# A minibinder on the helical face of a restriction-modification specificity protein

The surface covered by this binder was a long helical face, with leucines and a tyrosine running down it between lysines and acidic side chains. It belongs to the type I restriction modification DNA specificity domain-containing protein from Chloroflexi bacterium 44-23.

Target sequence: MQWSNLIQFTPSGNTSKYELKPGDVLFLAKGQENFACLVNQSRPNTLAANTFYILRARPGSILPDYLAWWLNQTSAQEWIRLNRSGSSLPFLSVSALSRIEVPIPGIEIQRKIGDLEMLRKKEADLLGLYLSKKSVLIQTVCLNAIIE

Starting minibinder, 77 residues: MSILRELIKNNERIIEKLKQPTGNPATEKLYAKLIKVLEREIEHYHQQIEALRELADDLGDFDDFEDLFDDFFDFDR

Here is the predicted structure of the unmutated complex.
Amino acid sequence: MQWSNLIQFTPSGNTSKYELKPGDVLFLAKGQENFACLVNQSRPNTLAANTFYILRARPGSILPDYLAWWLNQTSAQEWIRLNRSGSSLPFLSVSALSRIEVPIPGIEIQRKIGDLEMLRKKEADLLGLYLSKKSVLIQTVCLNAIIE
Amino acid sequence: MSILRELIKNNERIIEKLKQPTGNPATEKLYAKLIKVLEREIEHYHQQIEALRELADDLGDFDDFEDLFDDFFDFDR
């Protein structure tokens, strides 16, 4: 099944024309990094209009968090790299993006992957914060060793 | 809530998802190995909580550390 028939592609360019909804997937189409991220709430800040596509799944189709997860996987990212245009500022067209092959497993598998991806990201954030604060503690110990 | 307690909670949720049936015995065997890793991480986090509390008691007499331990354990504010 062709995943691109299951979602609406909208150029991100005019966020004033298109409201971001929870469950939208933003795809960074311009630049050296072409990652996807899931919208959890309305975006209060302006996005760079010509750098994102808004991918909105039709009801009962692919789960948005699964789609974002797949687009960020190594094989998807390799395909994107090979199919984007431009040397100094790469760009992936809507036409090119719509041709990427997206596996569509059963809904329960999609949900499990989305849930695990959310938990993986939360762990990474928590570990980052833990290491940052522990680093400050260790540096303070070291600074205290310099008698003042 | 402390960062280390949130990490424990997060690992427990991952373990819960990995315990769900897949219908594939090879996949479930792999998941069991990952669950053991996550359980060992939980044990380590508990030990780190205890060690940091003891350090906070020992260093609580030094002016420079009081705010650091408060900030360290109250990351969501």

The binder's first helix lay along the target from Asp115 to Lys133. Its second helix approached target Glu123 and Tyr130, while its third helix and phenylalanine-rich tail covered the far end, out to target Asn144. None of these binders was made or assayed, and all structures and binding effects are predictions. Each mutant was built on the running best and compared with it, beginning with the starting design.

## 1. L7M and E41R

Binder Leu7, in the first helix, rested against target Glu123, Leu126 and Leu127, while Glu41 in the binder's second helix sat near the like charge of that Glu123. Replacing both brought a large predicted loss. No reliable binding position emerged, so any attraction between the new arginine and the target glutamate could not be assessed.

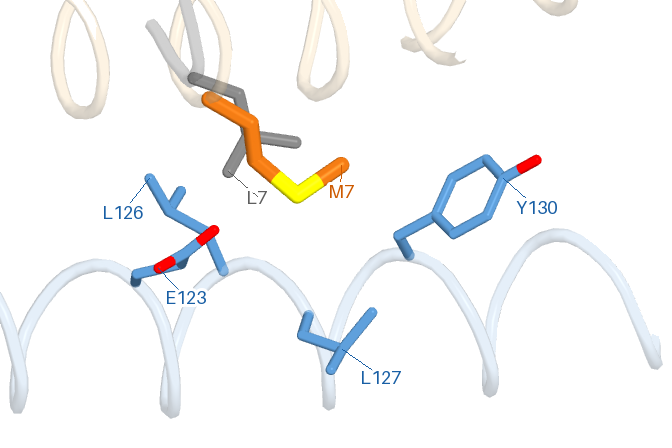
L7M near target Glu123, Leu126, Leu127 and Tyr130, with the old side chain in gray, the new one in orange and target residues in blue. Here and below, any dashes link polar atoms that lie close in one sampled model; the text follows the consensus of the predictions, so the two can differ.

## 2. L4R and F72L

Leu4 in the binder's first helix and Phe72 in its tail both touched target Tyr130, with Phe72 also meeting target Lys133 and Lys134. This mutant underperformed badly in silico and could not be placed with confidence. A charge at a hydrophobic contact or the removal of a ring could have been responsible.

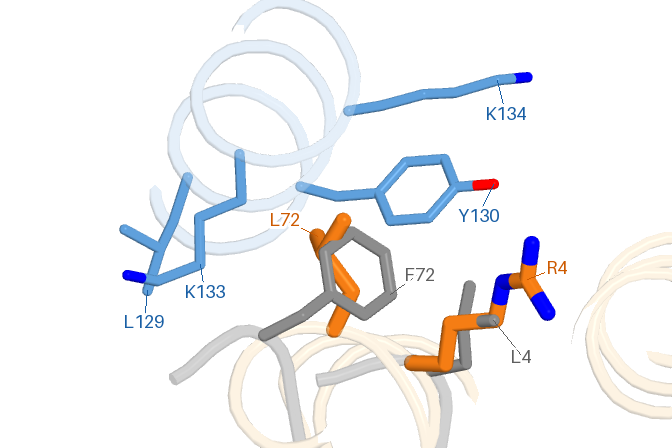
F72L and L4R laid onto the earlier design's pose, with target Leu129, Tyr130, Lys133 and Lys134.

## 3. L7Y and L55I

Tyrosine replaced binder Leu7 against target Glu123, Leu126 and Leu127, and isoleucine replaced second-helix Leu55, which only grazed target Leu137. The modelled interface deteriorated sharply, leaving no dependable arrangement. The ring may have been too bulky for the site, although the two replacements were not separated.

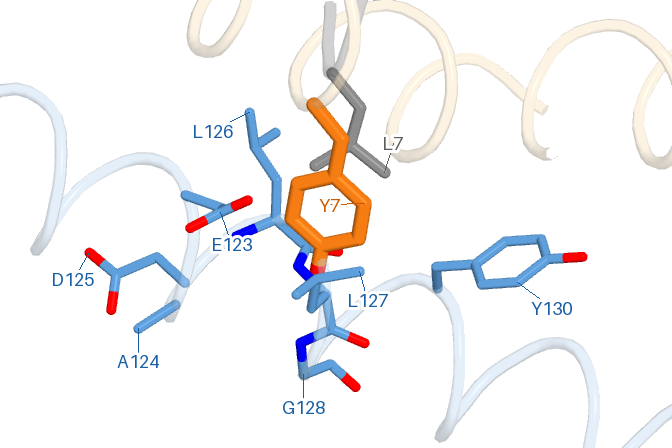
L7Y superimposed on the earlier design's pose, beside target Glu123 through Gly128 and Tyr130.

## 4. E41D

Binder Glu41, close to target Glu123, was shortened by one carbon. Predicted binding was essentially unchanged, and the replacement was not kept. The aspartate still faced a like charge, which probably explains the small effect. Elsewhere, binder Tyr45 gained contact with target Leu127, while binder Glu6 and Asp64 lost their polar links to target Lys122 and Asn144.

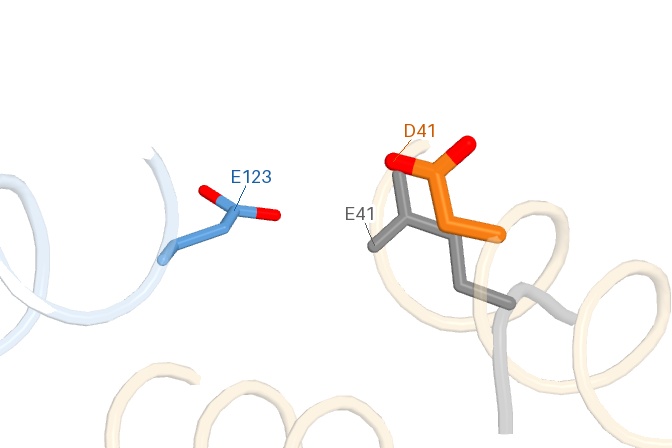
E41D beside target Glu123.

## 5. L4M and D71Y

Binder Leu4 leaned on target Tyr130, and Asp71 in the binder's tail formed a salt bridge with target Lys133. Together, their replacements were expected to hurt severely. Methionine kept the Tyr130 contact, but the new tyrosine merely brushed Lys133. Binder Phe73 took over from Phe65 on target Leu137, and binder Asp64 lost its hydrogen bond. Removing the charge pair may have unsettled the tail, though the methionine could also have contributed.

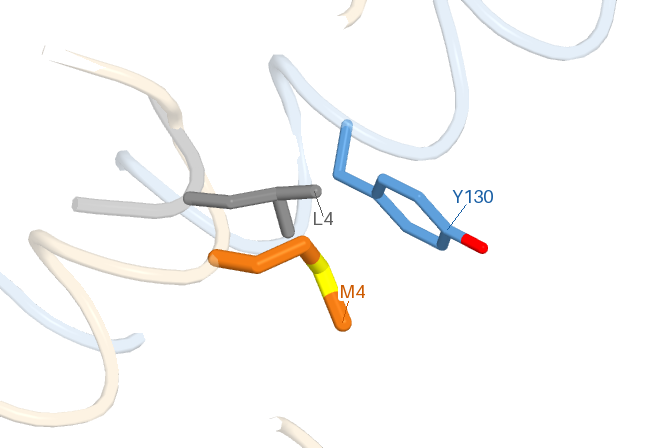
L4M next to target Tyr130.

## 6. L55S and F65L

Binder Leu55 lay at the edge of target Leu137, and Phe65, in the binder's third helix, covered target Leu137, Thr140 and Val141. The result was a predicted loss. Serine made no lasting contact, and the new leucine only skimmed target Asn144. Binder Phe73 moved onto Leu137, while binder Glu6 and Asp64 lost their polar links. The smaller side chains probably left this end less well packed.

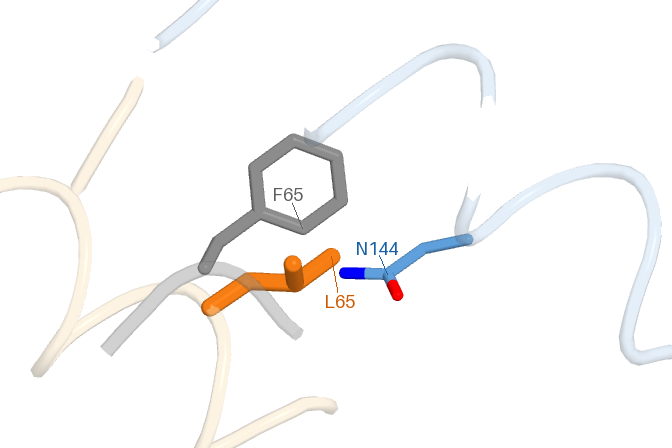
F65L and target Asn144, with the old binder laid onto the new pose.

## 7. I3Q and D71V

Ile3, near the start of the binder's first helix, nestled among target Leu126, Leu129, Tyr130 and Lys133, and binder Asp71 paired with that same lysine. In silico, the mutant underperformed by a wide margin, and its placement was uncertain. It put a polar amide in a largely hydrophobic site and removed a complementary charge, either of which could have been costly.

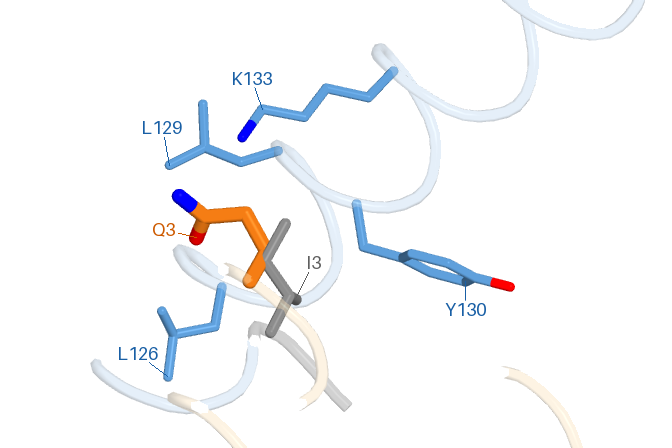
I3Q among target Leu126, Leu129, Tyr130 and Lys133.

## 8. L7M

Methionine again replaced binder Leu7, the partner of target Glu123, Leu126 and Leu127, this time alone. The predicted loss was large. The new side chain still met both leucines but touched target Tyr130 instead of Glu123. Hydrophobicity alone was apparently insufficient, and the site seems to favor leucine's particular shape. This replacement could by itself account for the first mutant's result.

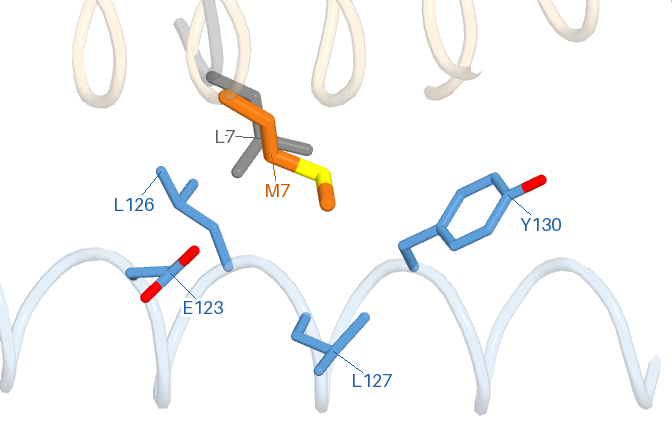
L7M with target Glu123, Leu126, Leu127 and Tyr130.

## 9. I3A and L7I

Binder Ile3 and Leu7, a helical turn apart, shared target Leu126 within a patch running from Glu123 to Lys133. With both replaced, the modelled interface deteriorated greatly, and no trustworthy pose remained. Alanine offers much less packing surface, and isoleucine branches closer to the backbone than leucine, so both may have spoiled the fit.

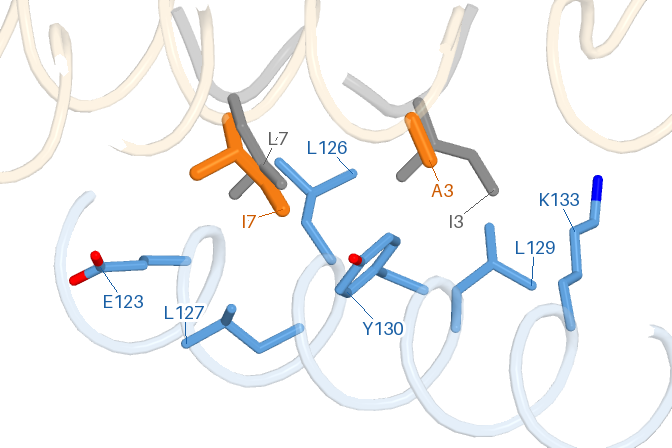
L7I and I3A with target Glu123, Leu126, Leu127, Leu129, Tyr130 and Lys133.

## 10. I3M and L52M

Methionines replaced binder Ile3, set among target Leu126, Leu129, Tyr130 and Lys133, and second-helix Leu52, which lightly touched target Tyr130 and Leu137. A heavy predicted loss followed. The complex was too uncertain to read contacts from, but flexible chains may have substituted poorly for compact, branched ones.

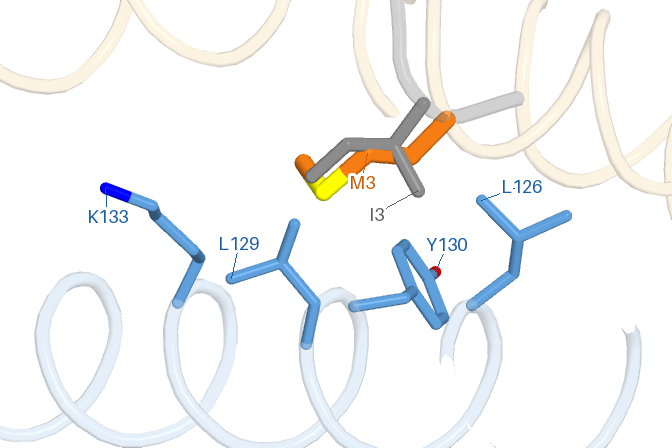
I3M beside target Leu126, Leu129, Tyr130 and Lys133.

## 11. L4Y and R13S

In the binder's first helix, Leu4 contacted target Tyr130, while Arg13 lay across target Leu119, near the positive charge of target Lys122. This pair was expected to hurt greatly, and the binder found no convincing position. Any relief of repulsion was presumably outweighed by the tyrosine's bulk, the loss of arginine's packing, or both.

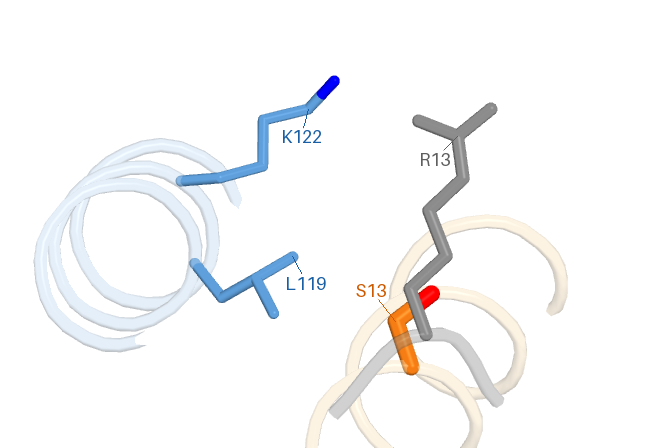
R13S near target Leu119 and Lys122.

## 12. Q20I and Q48E

Gln20, in the loop after the binder's first helix, scarcely reached target Lys112, and Gln48 in its second helix hydrogen-bonded to target Tyr130. The modelled interface improved, and this mutant became the running best, carrying both replacements forward.

Binder Ile20 now made a backbone hydrogen bond to Lys112, and binder Glu48 kept the bond to Tyr130. Isoleucine may have restricted the loop to a useful conformation, and a carboxylate can be a stronger acceptor for a tyrosine hydroxyl than an amide. Neither replacement was tried alone, so the credit belongs to the pair.

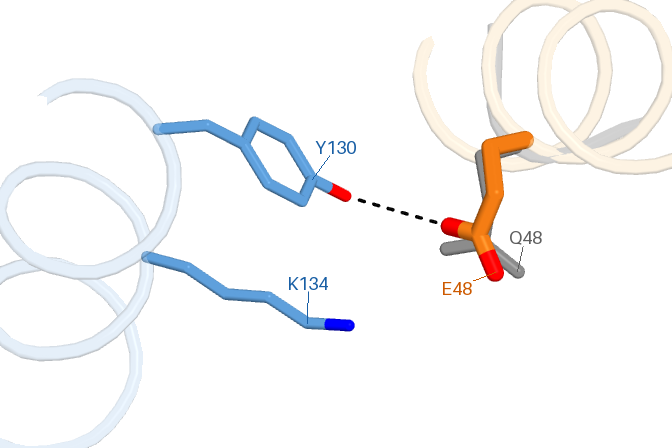
Q48E with target Tyr130 and Lys134.

## 13. L59F

Leu59, in the binder's second helix, had no consistent contact with the target. With phenylalanine there, the mutant underperformed the running best in silico. The ring just reached target Val141, while target Lys133 gained packing and a salt bridge with binder Asp71 and lost contact with binder Ile3. These mixed changes do not clearly explain the result.

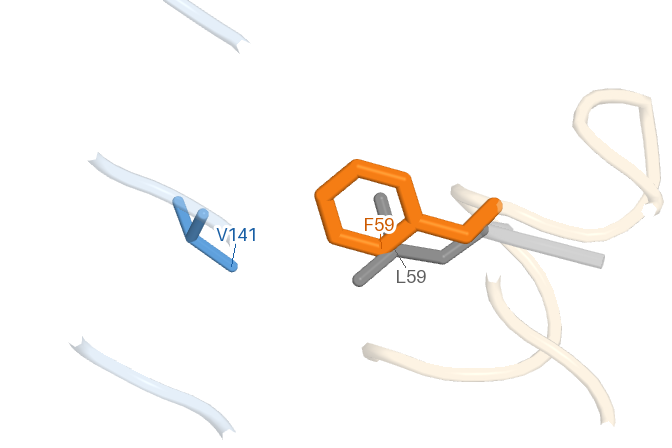
L59F near target Val141.

## 14. L68Q

Binder Leu68, in the loop beyond the third helix, sat against target Leu137 and Thr140. Glutamine gave a predicted gain and joined Q20I and Q48E in the running best.

Gln68 made a backbone hydrogen bond to target Lys133, which also formed a salt bridge with binder Asp71. Binder Phe69 gained packing against target Val136, as did binder Leu18 against target Leu116. In exchange, binder Ile3 left Lys133 and binder Phe65 left target Val141 and Asn144. The polar residue probably let the tail settle differently, in a way worth more than the leucine's own packing.

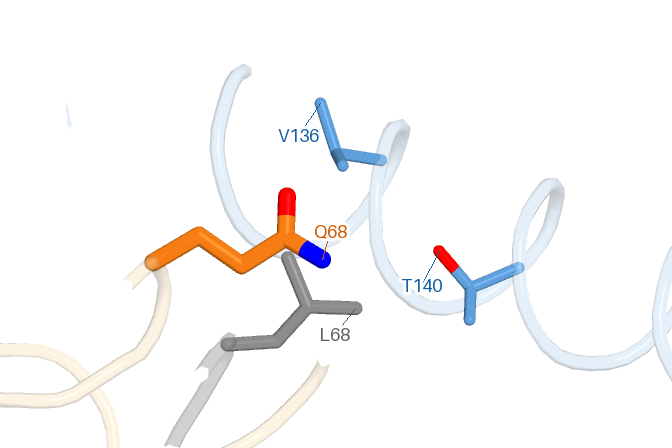
L68Q with target Val136 and Thr140, the old binder superimposed on the new pose.

## 15. L18Y

Binder Leu18, near the end of the first helix, now rested on target Leu116. Changing it to tyrosine made the modelled interface deteriorate drastically. No reliable pose was available to show why, but a long ring with a polar tip may not have fitted where leucine did.

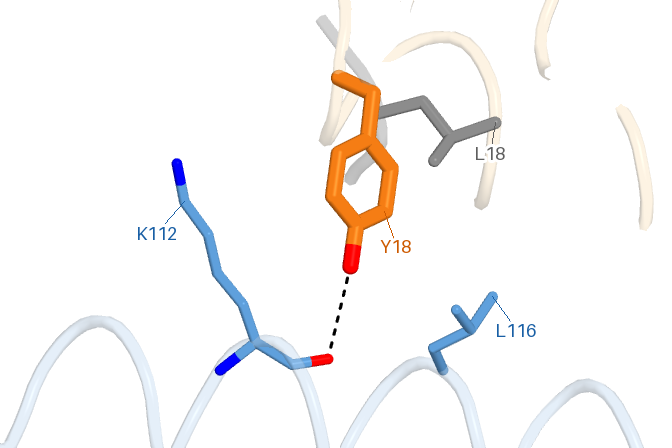
L18Y beside target Lys112 and Leu116.

## 16. L59F and D71E

In the running best, binder Leu59 grazed target Leu137 and binder Asp71 paired with target Lys133. Their replacements produced a predicted loss. Binder Phe59 and Phe73 gained packing against target Val141 and Leu137, respectively, but Glu71 only brushed target Leu129 and Lys133, and binder Gln68 lost its backbone hydrogen bond. The extra packing apparently did not repay the lost polar contacts, though L59F had also been unfavorable alone.

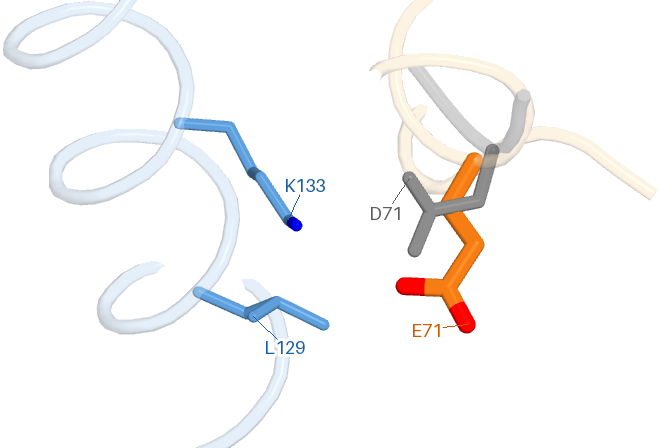
D71E near target Leu129 and Lys133.

## 17. R13K

Binder Arg13 lay against target Leu119. Lysine was expected neither to help nor to hurt, and the running best kept arginine. The Leu119 contact persisted, probably because both residues offer a long aliphatic stem beneath a positive tip.

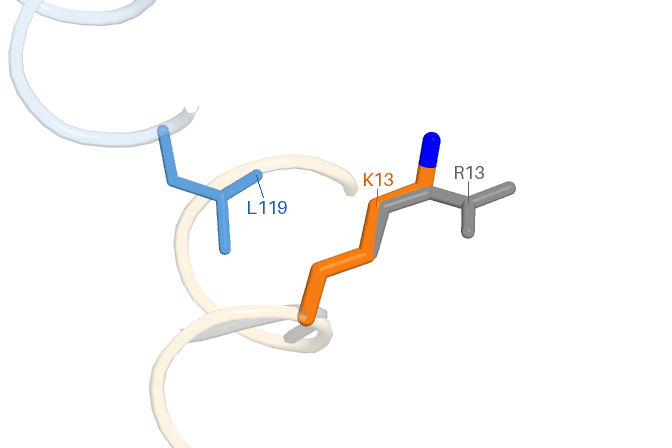
R13K next to target Leu119.

## 18. L4A and D71E

This mutant shortened binder Leu4, which touched target Tyr130, and lengthened binder Asp71, the partner of target Lys133. It underperformed severely in silico. Alanine hardly reached Tyr130, glutamate had no stable contact, and binder Gln68 again lost its hydrogen bond. Binder Leu7 shifted from target Glu123 to Tyr130, binder Glu48 paired with target Lys134, and binder Leu55 met target Leu137. These adjustments seemingly could not offset disturbing both the first helix and the tail.

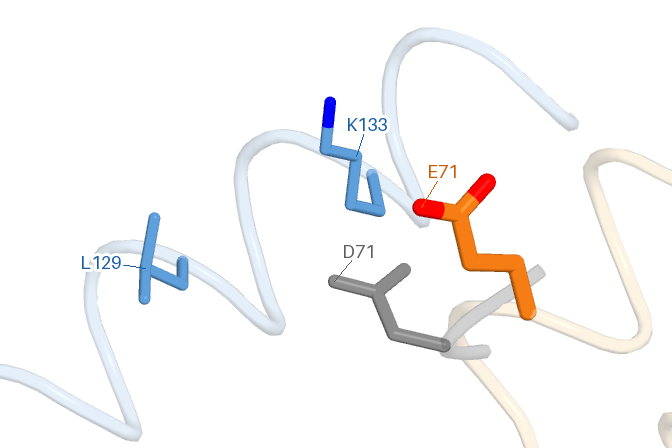
D71E with target Leu129 and Lys133.

## 19. A51G and F72L

Ala51, in the binder's second helix, made no persistent target contact, whereas binder Phe72 spanned target Tyr130, Lys133, Lys134 and Leu137. Predicted binding stayed about level, and neither replacement was retained. Leucine kept those partners except Lys134. Binder Gln68 lost its hydrogen bond, perhaps balanced by new packing of binder Asp71 and Phe73 on target Lys133 and Leu137. This tolerance points toward L4R as the problem in the second mutant, although the backgrounds differed.

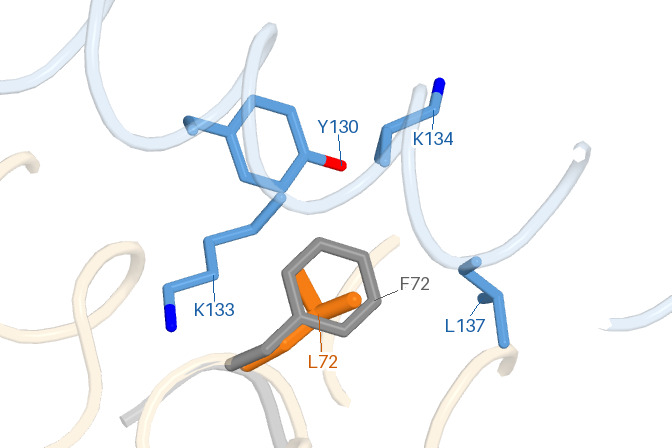
F72L among target Tyr130, Lys133, Lys134 and Leu137.

## The final design and what the target favors

The overall best was mutant 14, carrying Q20I, Q48E and L68Q. It far outperformed the starting design in silico, and its interface was predicted with confidence.

Final sequence: MSILRELIKNNERIIEKLKIPTGNPATEKLYAKLIKVLEREIEHYHQEIEALRELADDLGDFDDFEDQFDDFFDFDR

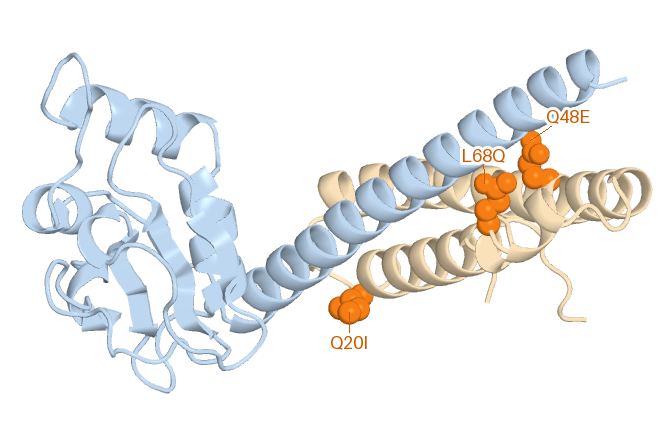
The whole final complex, with the target in pale blue, the binder in pale orange and the side chains changed by Q20I, Q48E and L68Q as orange spheres.

The predictions favored compact, branched hydrophobic side chains along the binder's first helix: Ile3, Leu4 and Leu7 on the patch around target Leu126 and Tyr130, and Leu18 on target Leu116. The evidence was most direct for Leu7 and Leu18, since Ile3 and Leu4 were only replaced alongside other residues. Arginine and lysine served equally at binder position 13, over target Leu119. Binder Asn10 hydrogen-bonded to that leucine's backbone, binder Ile14 packed against it, and binder Lys17 paired with target Asp115, though these were never varied.

Around that core, the models favored well-placed polar contacts. Binder Ile20, introduced together with Glu48, made a backbone hydrogen bond to target Lys112, and binder Gln68 and the short acidic side chain of Asp71 both engaged target Lys133. Binder Phe65, Phe69 and Phe72 covered the target from Tyr130 to Thr140, with leucine tolerated at position 72 in one setting.

The predictions argued against methionine at binder position 7, tyrosine at 18 and phenylalanine at 59. Every mutant that replaced binder Asp71 also showed a predicted loss, even with glutamate, though each carried a second replacement. Overall, the models favored side chains that matched this surface in shape and reach over those that simply added hydrophobic bulk.